Biochemist: The target is an aspartate/glutamate racemase family protein from Pseudomonadota.

Target sequence: MAEYVLGALRSLAAGGADIAALTGNTPNIVMDRVRPMSPIPIVSAIEATCAEAQRRGVRRVGLLGTVFTMTNTFFKAPFEDRSIQVVVPDDAQIAQIQHKIESELEHGIVTDETRDAFIAIIKDLQTREGIDQVALACTELPLILSDQTSPVPCLDTVEIHVRALIDAVL

Starting minibinder: RRRRLVVLFNGDDGDEAYIIDARDISPADLRENLHVLYRNPPRDSEELRRLRERPNVREVEIQ

This is the structural model for those sequences.
Amino acid sequence: MAEYVLGALRSLAAGGADIAALTGNTPNIVMDRVRPMSPIPIVSAIEATCAEAQRRGVRRVGLLGTVFTMTNTFFKAPFEDRSIQVVVPDDAQIAQIQHKIESELEHGIVTDETRDAFIAIIKDLQTREGIDQVALACTELPLILSDQTSPVPCLDTVEIHVRALIDAVL
Amino acid sequence: RRRRLVVLFNGDDGDEAYIIDARDISPADLRENLHVLYRNPPRDSEELRRLRERPNVREVEIQ
């Protein structure tokens, strides 16, 4: 994995790139191994989201994403390094989110029933863990959740990353 | 002041890498390019074909 990602970064640098971004979940697992060896700087989606959470004064963030993102440590570690706690839904809630992403959101299907189910999960995290905001850590979640529908403000990781990239090149 | 090439690649094994030359395009156009790549559409999709046709975009072969 790390060798594949590093090979891609070397190809990008040889092609004239000044800065890199990784858009998949899998490369983010190996970021700590890859970044020191990368020939060009990498703008991390997770670090950009963490910086935005810091700017907002967030202390506890609920994490919604794929089961891969919610159950691994690569998303949590940069937040915890900055004293921001990351909390995830319970196992049943994680499975429900993953199922709805696969069966509905990935196909552009957005229903009030699924939105209400996701809102209930966010409210549960608010009650149990005291989350300040919720991170939407995949491209599909903003189809159904926003600052207008969520009980707490949203950290849209894709939008935050895109903004960080634009700022880095301008 | 400085404008840099911005590159996204879809790193889910065997996927494509792209160089986006941001030097002579608007921030709005750059944002659009990045959102296409972030959605990870199929290689033969109309979205990716259009992206590859833009003069500021180059696909890079990953060894």

Structural biologist: All structures and outcomes here are computed by a prediction model, and real binding may differ.

Biochemist: The first mutant of the binder changes arginine 1 to methionine, leucine 5 to methionine, isoleucine 19 to leucine and arginine 31 to alanine. What happens?

Structural biologist: Predicted binding is essentially unchanged, so the starting design remains the reference. In the binder's first strand, Met5 lies against target Leu165 and Val169, whereas Leu5 met Gly16 and Ala17. Binder residue 19 moves from target Gly15 to Ala17. The helix loses its salt bridge from Arg31 to target Glu159, which seems dispensable in this combination.

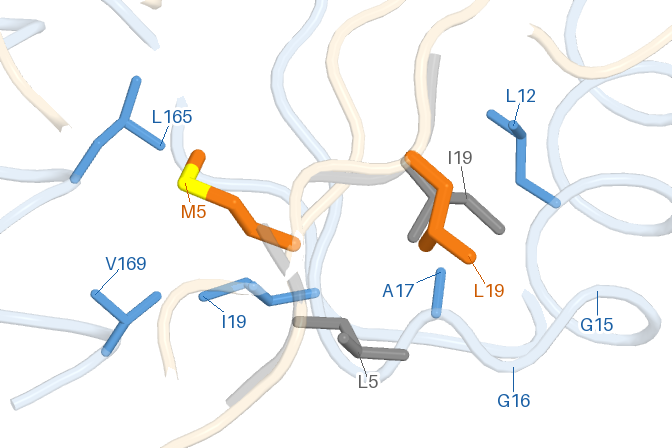
Leucine 5 to methionine and isoleucine 19 to leucine near target Ala17, Leu165 and Val169, with old side chains gray, new ones orange and target residues blue. Dashes in these pictures mark polar contacts in a single prediction; the text goes by what most predictions agree on, which may be fewer bonds.

Biochemist: What about leucine 5 to aspartate with valine 7 to glutamate?

Structural biologist: That is predicted to be severely damaging, and the model cannot place the binder reliably. The original residues pair with the target's strand through their backbones and cover its Ala17 and Leu12. Burying negative charges there is probably costly.

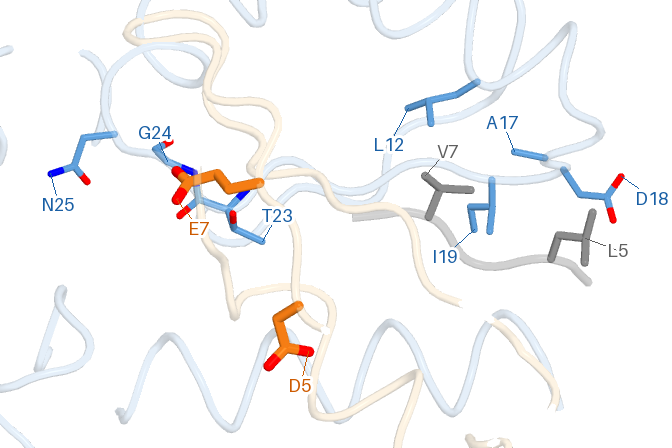
Leucine 5 to aspartate and valine 7 to glutamate, overlaid on the earlier pose near target Leu12, Ala17 and Ile19.

Biochemist: And asparagine 10 to phenylalanine, aspartate 15 to glutamate, leucine 34 to asparagine and tyrosine 38 to glutamine?

Structural biologist: Predicted binding is reduced. On the binder's helix, Asn34 loses target Leu165. Gln38 keeps the hydrogen bond to target His161 but lacks the ring that covered Thr23, Val158 and Val162. The other substitutions hardly reach the target, so lost nonpolar contact is the likely cause.

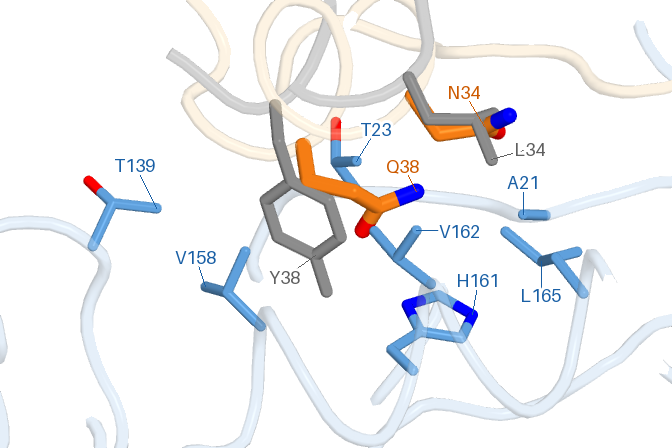
Tyrosine 38 to glutamine and leucine 34 to asparagine beside target His161, Val162 and Leu165.

Biochemist: Suppose we change valine 6 to alanine and alanine 22 to serine.

Structural biologist: The predicted effect is positive, and this becomes the reference. The binder shifts, with its first strand sliding along the target's. Val6 faced target Ile19, Leu165 and Val169; Ala6 instead meets Leu12 and Ala20 and forms backbone hydrogen bonds with Ile19 and Ala21. Binder Arg4 now pairs with target Asp18 and Ile19, while loop residue 22 stays against target Val169. A small side chain may suit this alignment, though neither substitution is tested alone.

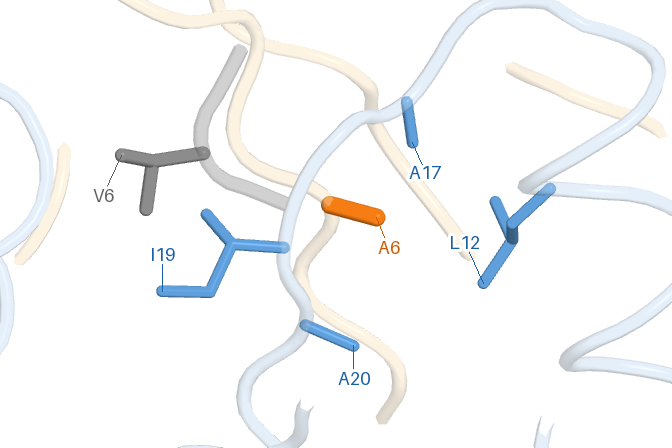
Valine 6 to alanine near target Leu12, Ile19 and Ala20, with the old binder overlaid on the new pose.

Biochemist: How do arginine 31 to aspartate and histidine 35 to phenylalanine fare?

Structural biologist: They are predicted to be strongly deleterious, leaving no trustworthy placement. Both original helix residues bonded to target Glu159. Since alanine at 31 was tolerated, repulsion between the new aspartate and that glutamate is a plausible cause, although the phenylalanine may contribute.

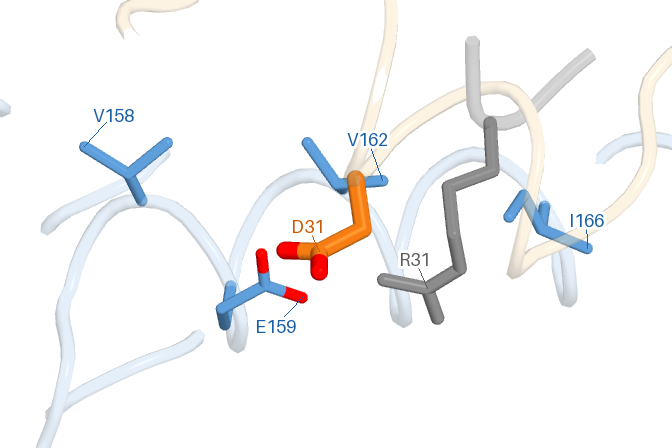
Arginine 31 to aspartate, overlaid on the earlier pose near target Glu159, Val162 and Ile166.

Biochemist: What of alanine 6 to arginine with isoleucine 62 to phenylalanine?

Structural biologist: The predicted effect is negative. Binder Arg6 reaches the backbone of target Gly16 but gives up Leu12 and Ala20, and binder Arg4 loses its strand pairing. Near the binder's tail, Phe62 keeps target Tyr4 and Ala8. A long, charged side chain at 6 probably fits poorly.

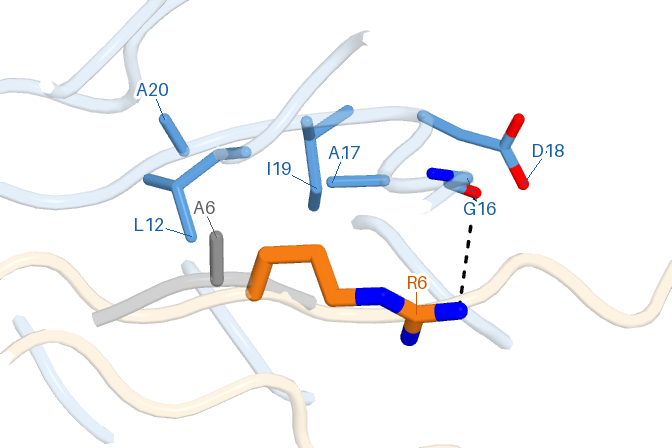
Alanine 6 to arginine beside target Leu12, Gly16 and Ala20.

Biochemist: And aspartate 15 to phenylalanine with isoleucine 62 to leucine?

Structural biologist: Predicted binding is improved, making this the reference. In the binder's second strand, Asp15 hydrogen-bonded to target Tyr4, whereas Phe15 spreads over Met1, Tyr4 and Val5. Binder Leu62 keeps target Ala8 but leaves Tyr4. Covering that nonpolar patch may explain the pair's gain.

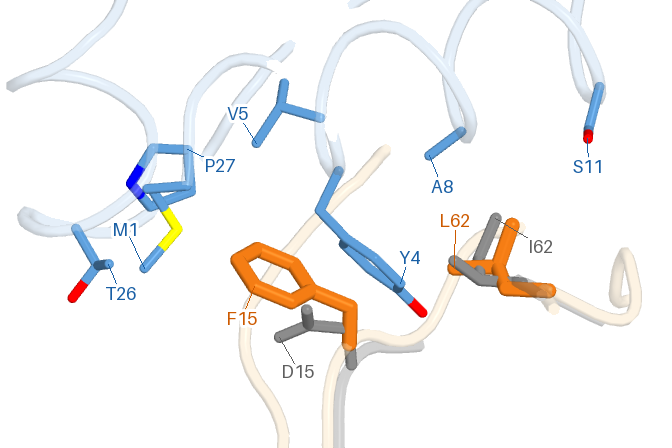
Aspartate 15 to phenylalanine and isoleucine 62 to leucine near target Met1, Tyr4, Val5 and Ala8.

Biochemist: What do arginine 31 to lysine and leucine 34 to isoleucine do?

Structural biologist: They are predicted to be neutral, so the reference stands. Binder Lys31 preserves the salt bridge to target Glu159, and Ile34 still rests against target Val162 and Leu165. The helix presents much the same chemistry.

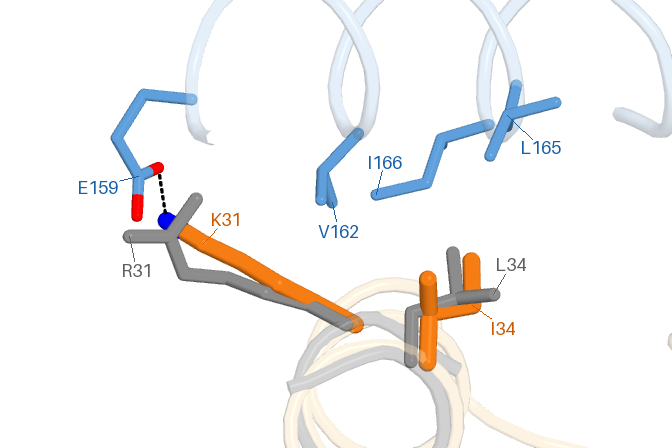
Arginine 31 to lysine and leucine 34 to isoleucine facing target Glu159, Val162 and Leu165.

Biochemist: Take leucine 5 to asparagine, valine 7 to tyrosine, asparagine 10 to histidine and phenylalanine 15 to valine.

Structural biologist: That mutant is predicted to be deleterious. Binder Leu5 nestled among target Ile19, Ala20 and Leu165, where Asn5 makes little contact, and binder Val15 retains only target Tyr4. Tyr7 adds contact with target Ala21 and Thr23, and His10 with Met1 and Pro27, but apparently too little to compensate.

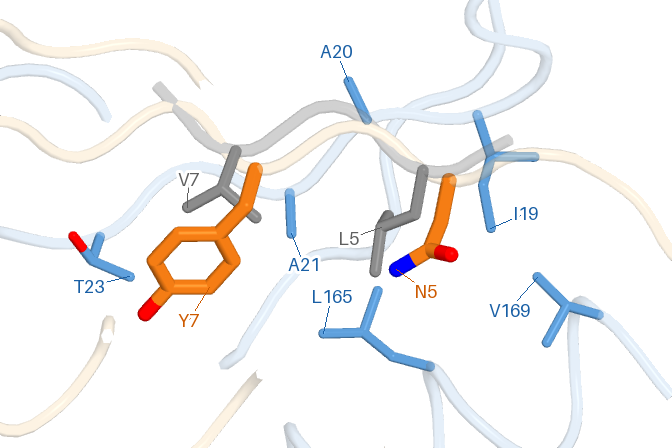
Leucine 5 to asparagine and valine 7 to tyrosine near target Ile19, Thr23 and Leu165.

Biochemist: How about arginine 3 to glutamine, leucine 30 to glutamine, arginine 31 to methionine and tyrosine 38 to phenylalanine?

Structural biologist: Predicted binding is reduced. Binder Phe38 keeps most of the ring's contacts but cannot hydrogen-bond to target His161, and Met31 has no salt bridge. Gln30 puts a polar group against target Ile166, while Gln3 settles against target Asp18 and Val169. The missing hydroxyl may matter, but it isn't isolated.

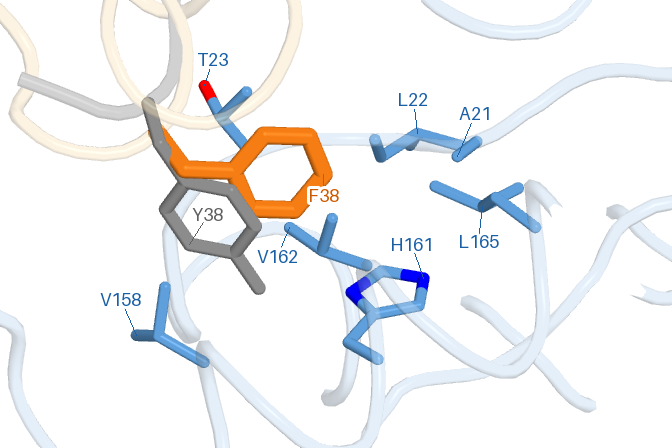
Tyrosine 38 to phenylalanine among target Thr23, Val158, His161 and Val162.

Biochemist: And arginine 2 to methionine, leucine 34 to tryptophan, arginine 58 to glutamate and glutamine 63 to tyrosine?

Structural biologist: The predicted effect is strongly negative. Binder Trp34 reaches further than leucine, to target Ala21, Thr23 and His161, but neighbouring Tyr38 loses target Val162, suggesting crowding. In the binder's third strand, Glu58 cannot donate arginine's hydrogen bond to the backbone of target Gly15. The terminal substitutions remain peripheral.

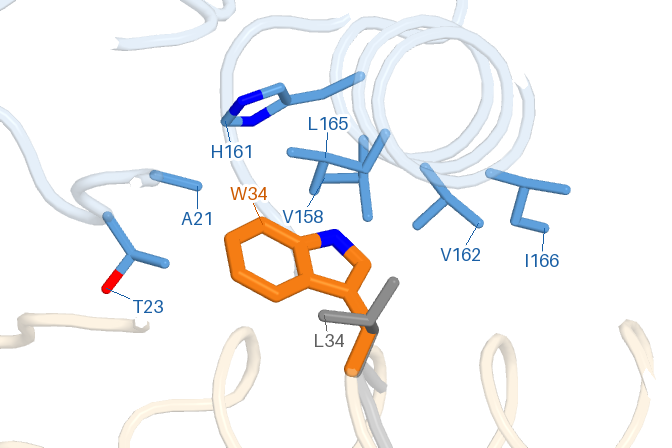
Leucine 34 to tryptophan near target Ala21, His161, Val162 and Leu165.

Biochemist: What follows from leucine 5 to lysine, leucine 8 to phenylalanine, alanine 17 to asparagine and glutamine 63 to proline?

Structural biologist: Predicted binding is greatly reduced. Binder Lys5 abandons leucine's nonpolar site. Phe8 loses target Ala8 and Leu22, along with the backbone pairing to Ala21 and Thr23, and Asn17 only grazes target Leu12. Pro63 stays at the margin. The disrupted strand pairing probably matters most.

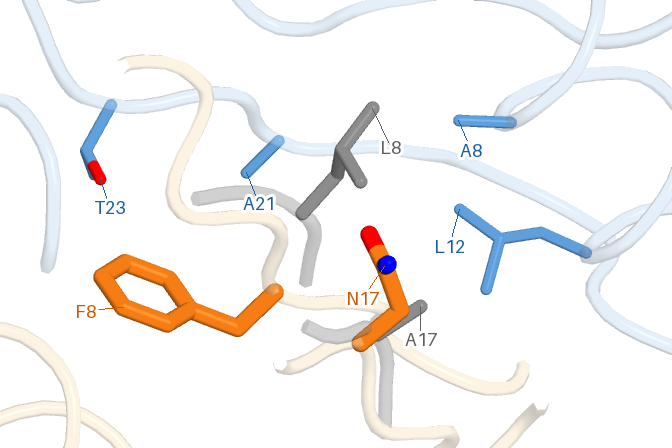
Leucine 8 to phenylalanine and alanine 17 to asparagine near target Ala8, Leu12 and Thr23, with the old binder overlaid on the new pose.

Biochemist: Consider arginine 3 to histidine, valine 7 to alanine, serine 22 to aspartate and proline 27 to alanine.

Structural biologist: This is predicted to be highly damaging. Binder His3 and Asp22 both sit against target Val169, Ala27 largely lets go of target Leu170, and Leu5 loses target Leu165. Position 7 had little contact to lose. A charge beside the valine may be unfavorable, but these modest changes don't fully explain the drop.

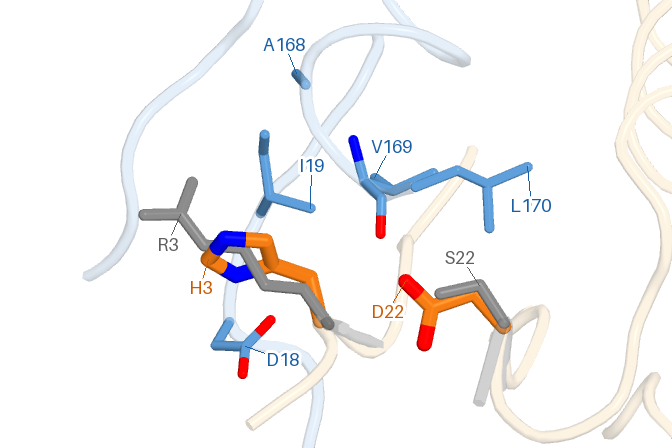
Arginine 3 to histidine and serine 22 to aspartate near target Asp18, Val169 and Leu170.

Biochemist: What about leucine 8 to tyrosine, arginine 31 to glutamine, arginine 58 to aspartate and valine 60 to alanine?

Structural biologist: The mutant is predicted to be deleterious. Binder Tyr8 keeps the strand pairing and adds target Pro27, so the cost may lie elsewhere. Gln31 loses the salt bridge, Asp58 loses the bond to target Gly15, and Ala60, in the binder's tail, scarcely reaches target Leu12.

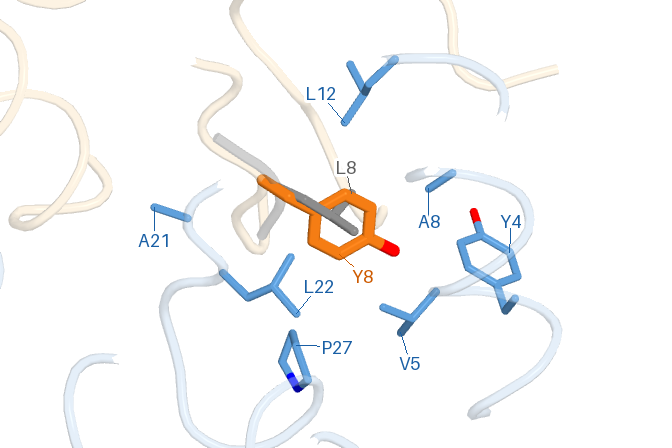
Leucine 8 to tyrosine near target Ala8, Leu22 and Pro27.

Biochemist: And arginine 1 to glutamate with histidine 35 to leucine?

Structural biologist: They are predicted to be tolerated, and the reference stays. The binder's first residue is marginal either way. Leu35 gives up the hydrogen bond to target Glu159 and most contact with Val162, so the histidine appears to contribute little.

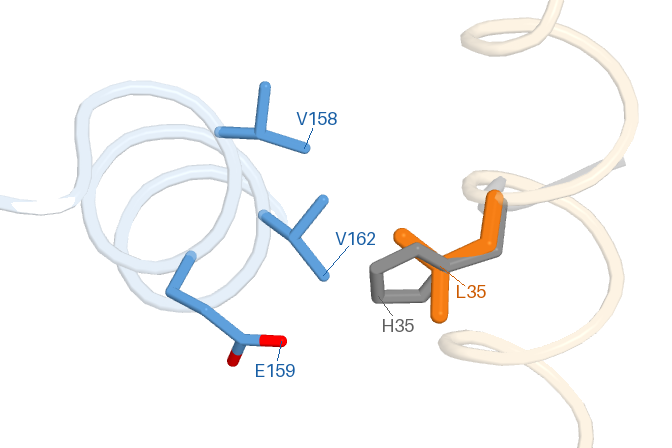
Histidine 35 to leucine near target Val158, Glu159 and Val162.

Biochemist: How do arginine 3 to lysine, leucine 5 to alanine, phenylalanine 9 to leucine and leucine 37 to serine fare?

Structural biologist: Predicted binding is sharply reduced. Binder Ala5 seems too short to fill leucine's place among target Ile19, Ala20 and Leu165. Lys3 gains a backbone bond to target Val169, while positions 9 and 37 relate to target Thr23 as before. The vacated space is my main suspect.

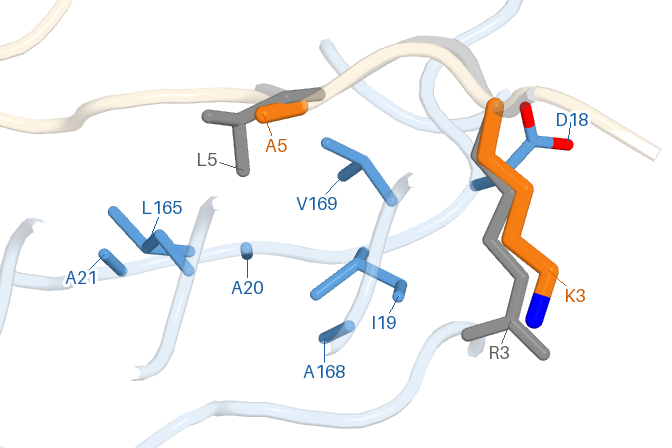
Arginine 3 to lysine and leucine 5 to alanine near target Ile19, Leu165 and Val169.

Biochemist: Suppose we change phenylalanine 9 to valine, asparagine 10 to proline, alanine 17 to glycine and proline 27 to alanine.

Structural biologist: That is predicted to be advantageous, and it becomes the reference. Binder Pro10 gains target Gly24, yet Val9, Gly17 and Ala27 loosen their hold on target Thr23, Leu12 and Leu170, respectively. Elsewhere, binder Arg3 bonds to the backbone of target Ala168, and Leu5 adds target Val169. The binder may seat better overall, but the contacts single out no substitution.

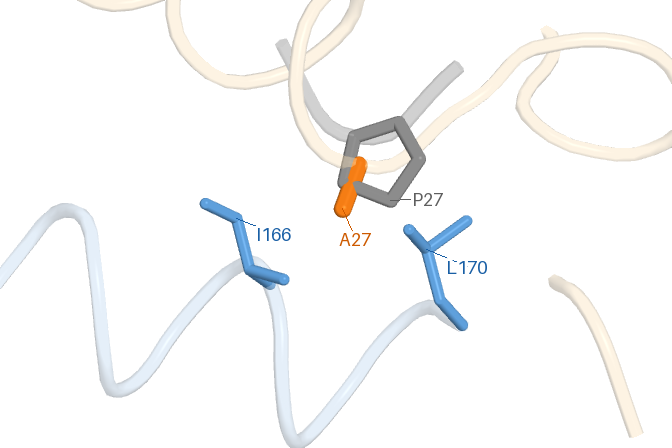
Proline 27 to alanine beside target Ile166 and Leu170.

Biochemist: What of phenylalanine 15 to methionine with arginine 39 to glutamate?

Structural biologist: Predicted binding is about unchanged, so the reference holds. Binder Met15 loses target Met1 and Val5 but keeps Tyr4 and Pro27, suggesting that another large nonpolar side chain can serve. Helix position 39 has almost no contact either way.

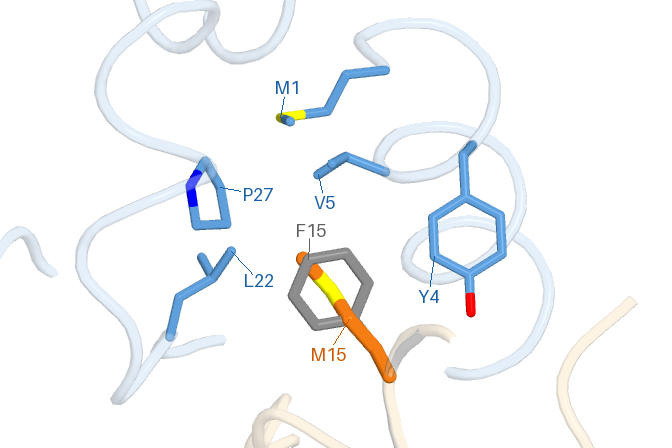
Phenylalanine 15 to methionine near target Met1, Tyr4, Val5 and Pro27.

Biochemist: And arginine 4 to lysine with leucine 8 to isoleucine?

Structural biologist: They are predicted to be neutral and aren't carried forward. Both binder residues keep their strand pairing, which relies on backbone atoms. Ile8 adds target Leu9 and Leu12 without evident benefit.

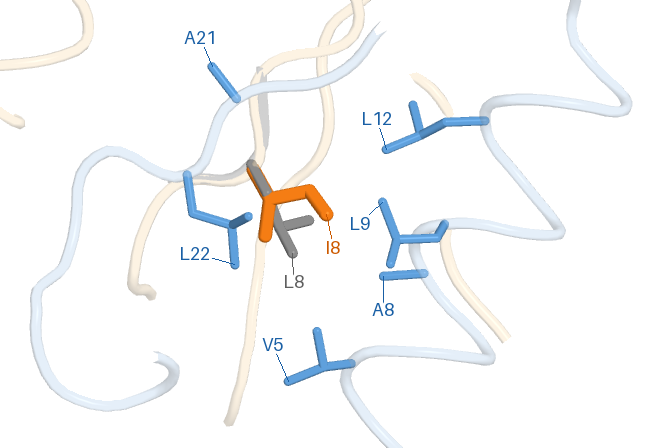
Leucine 8 to isoleucine among target Ala8, Leu9, Leu12 and Leu22.

Biochemist: Which design is best overall?

Structural biologist: The one carrying Ala6, Val9, Pro10, Phe15, Gly17, Ser22, Ala27 and Leu62. Its interface is modelled with confidence, and its predicted binding is greatly improved over the start.

Final sequence: RRRRLAVLVPGDDGFEGYIIDSRDISAADLRENLHVLYRNPPRDSEELRRLRERPNVREVELQ

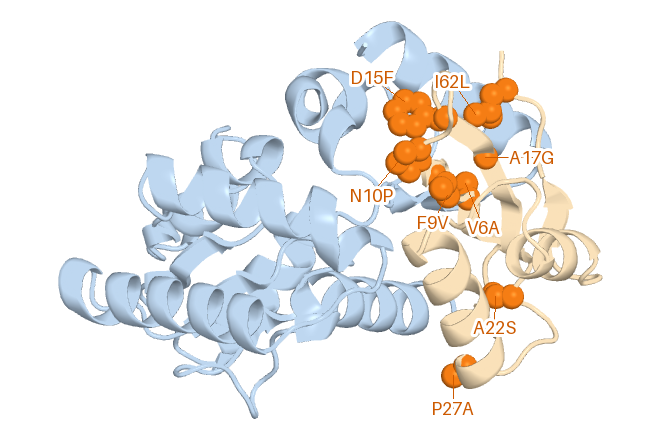
The whole final complex, with the target pale blue, the binder pale orange and side chains that differ from the start as orange spheres.

Biochemist: So what does this target want from a binder?

Structural biologist: The predictions favor a strand whose residues 4, 6 and 8 pair with the target's backbone from Asp18 to Thr23. Along it, they favor leucine or a similar nonpolar side chain at 5, a small one at 6, and leucine or isoleucine at 8. Phenylalanine or methionine at binder position 15 covers the patch around target Tyr4.

On the binder's helix, they favor a medium aliphatic residue at 34 against target Val162 and Leu165, and tyrosine at 38 for both its ring and its bond to target His161. Arginine or lysine at 31 suits target Glu159, though that bridge is not always needed, and arginine at 58 suits the backbone of target Gly15.

They disfavor charged, polar or tiny residues at binder position 5, arginine at 6, aromatics at 8, tryptophan or asparagine at 34, and acids at 31 or 58. Every mutant combines substitutions, so these preferences for individual positions remain inferences.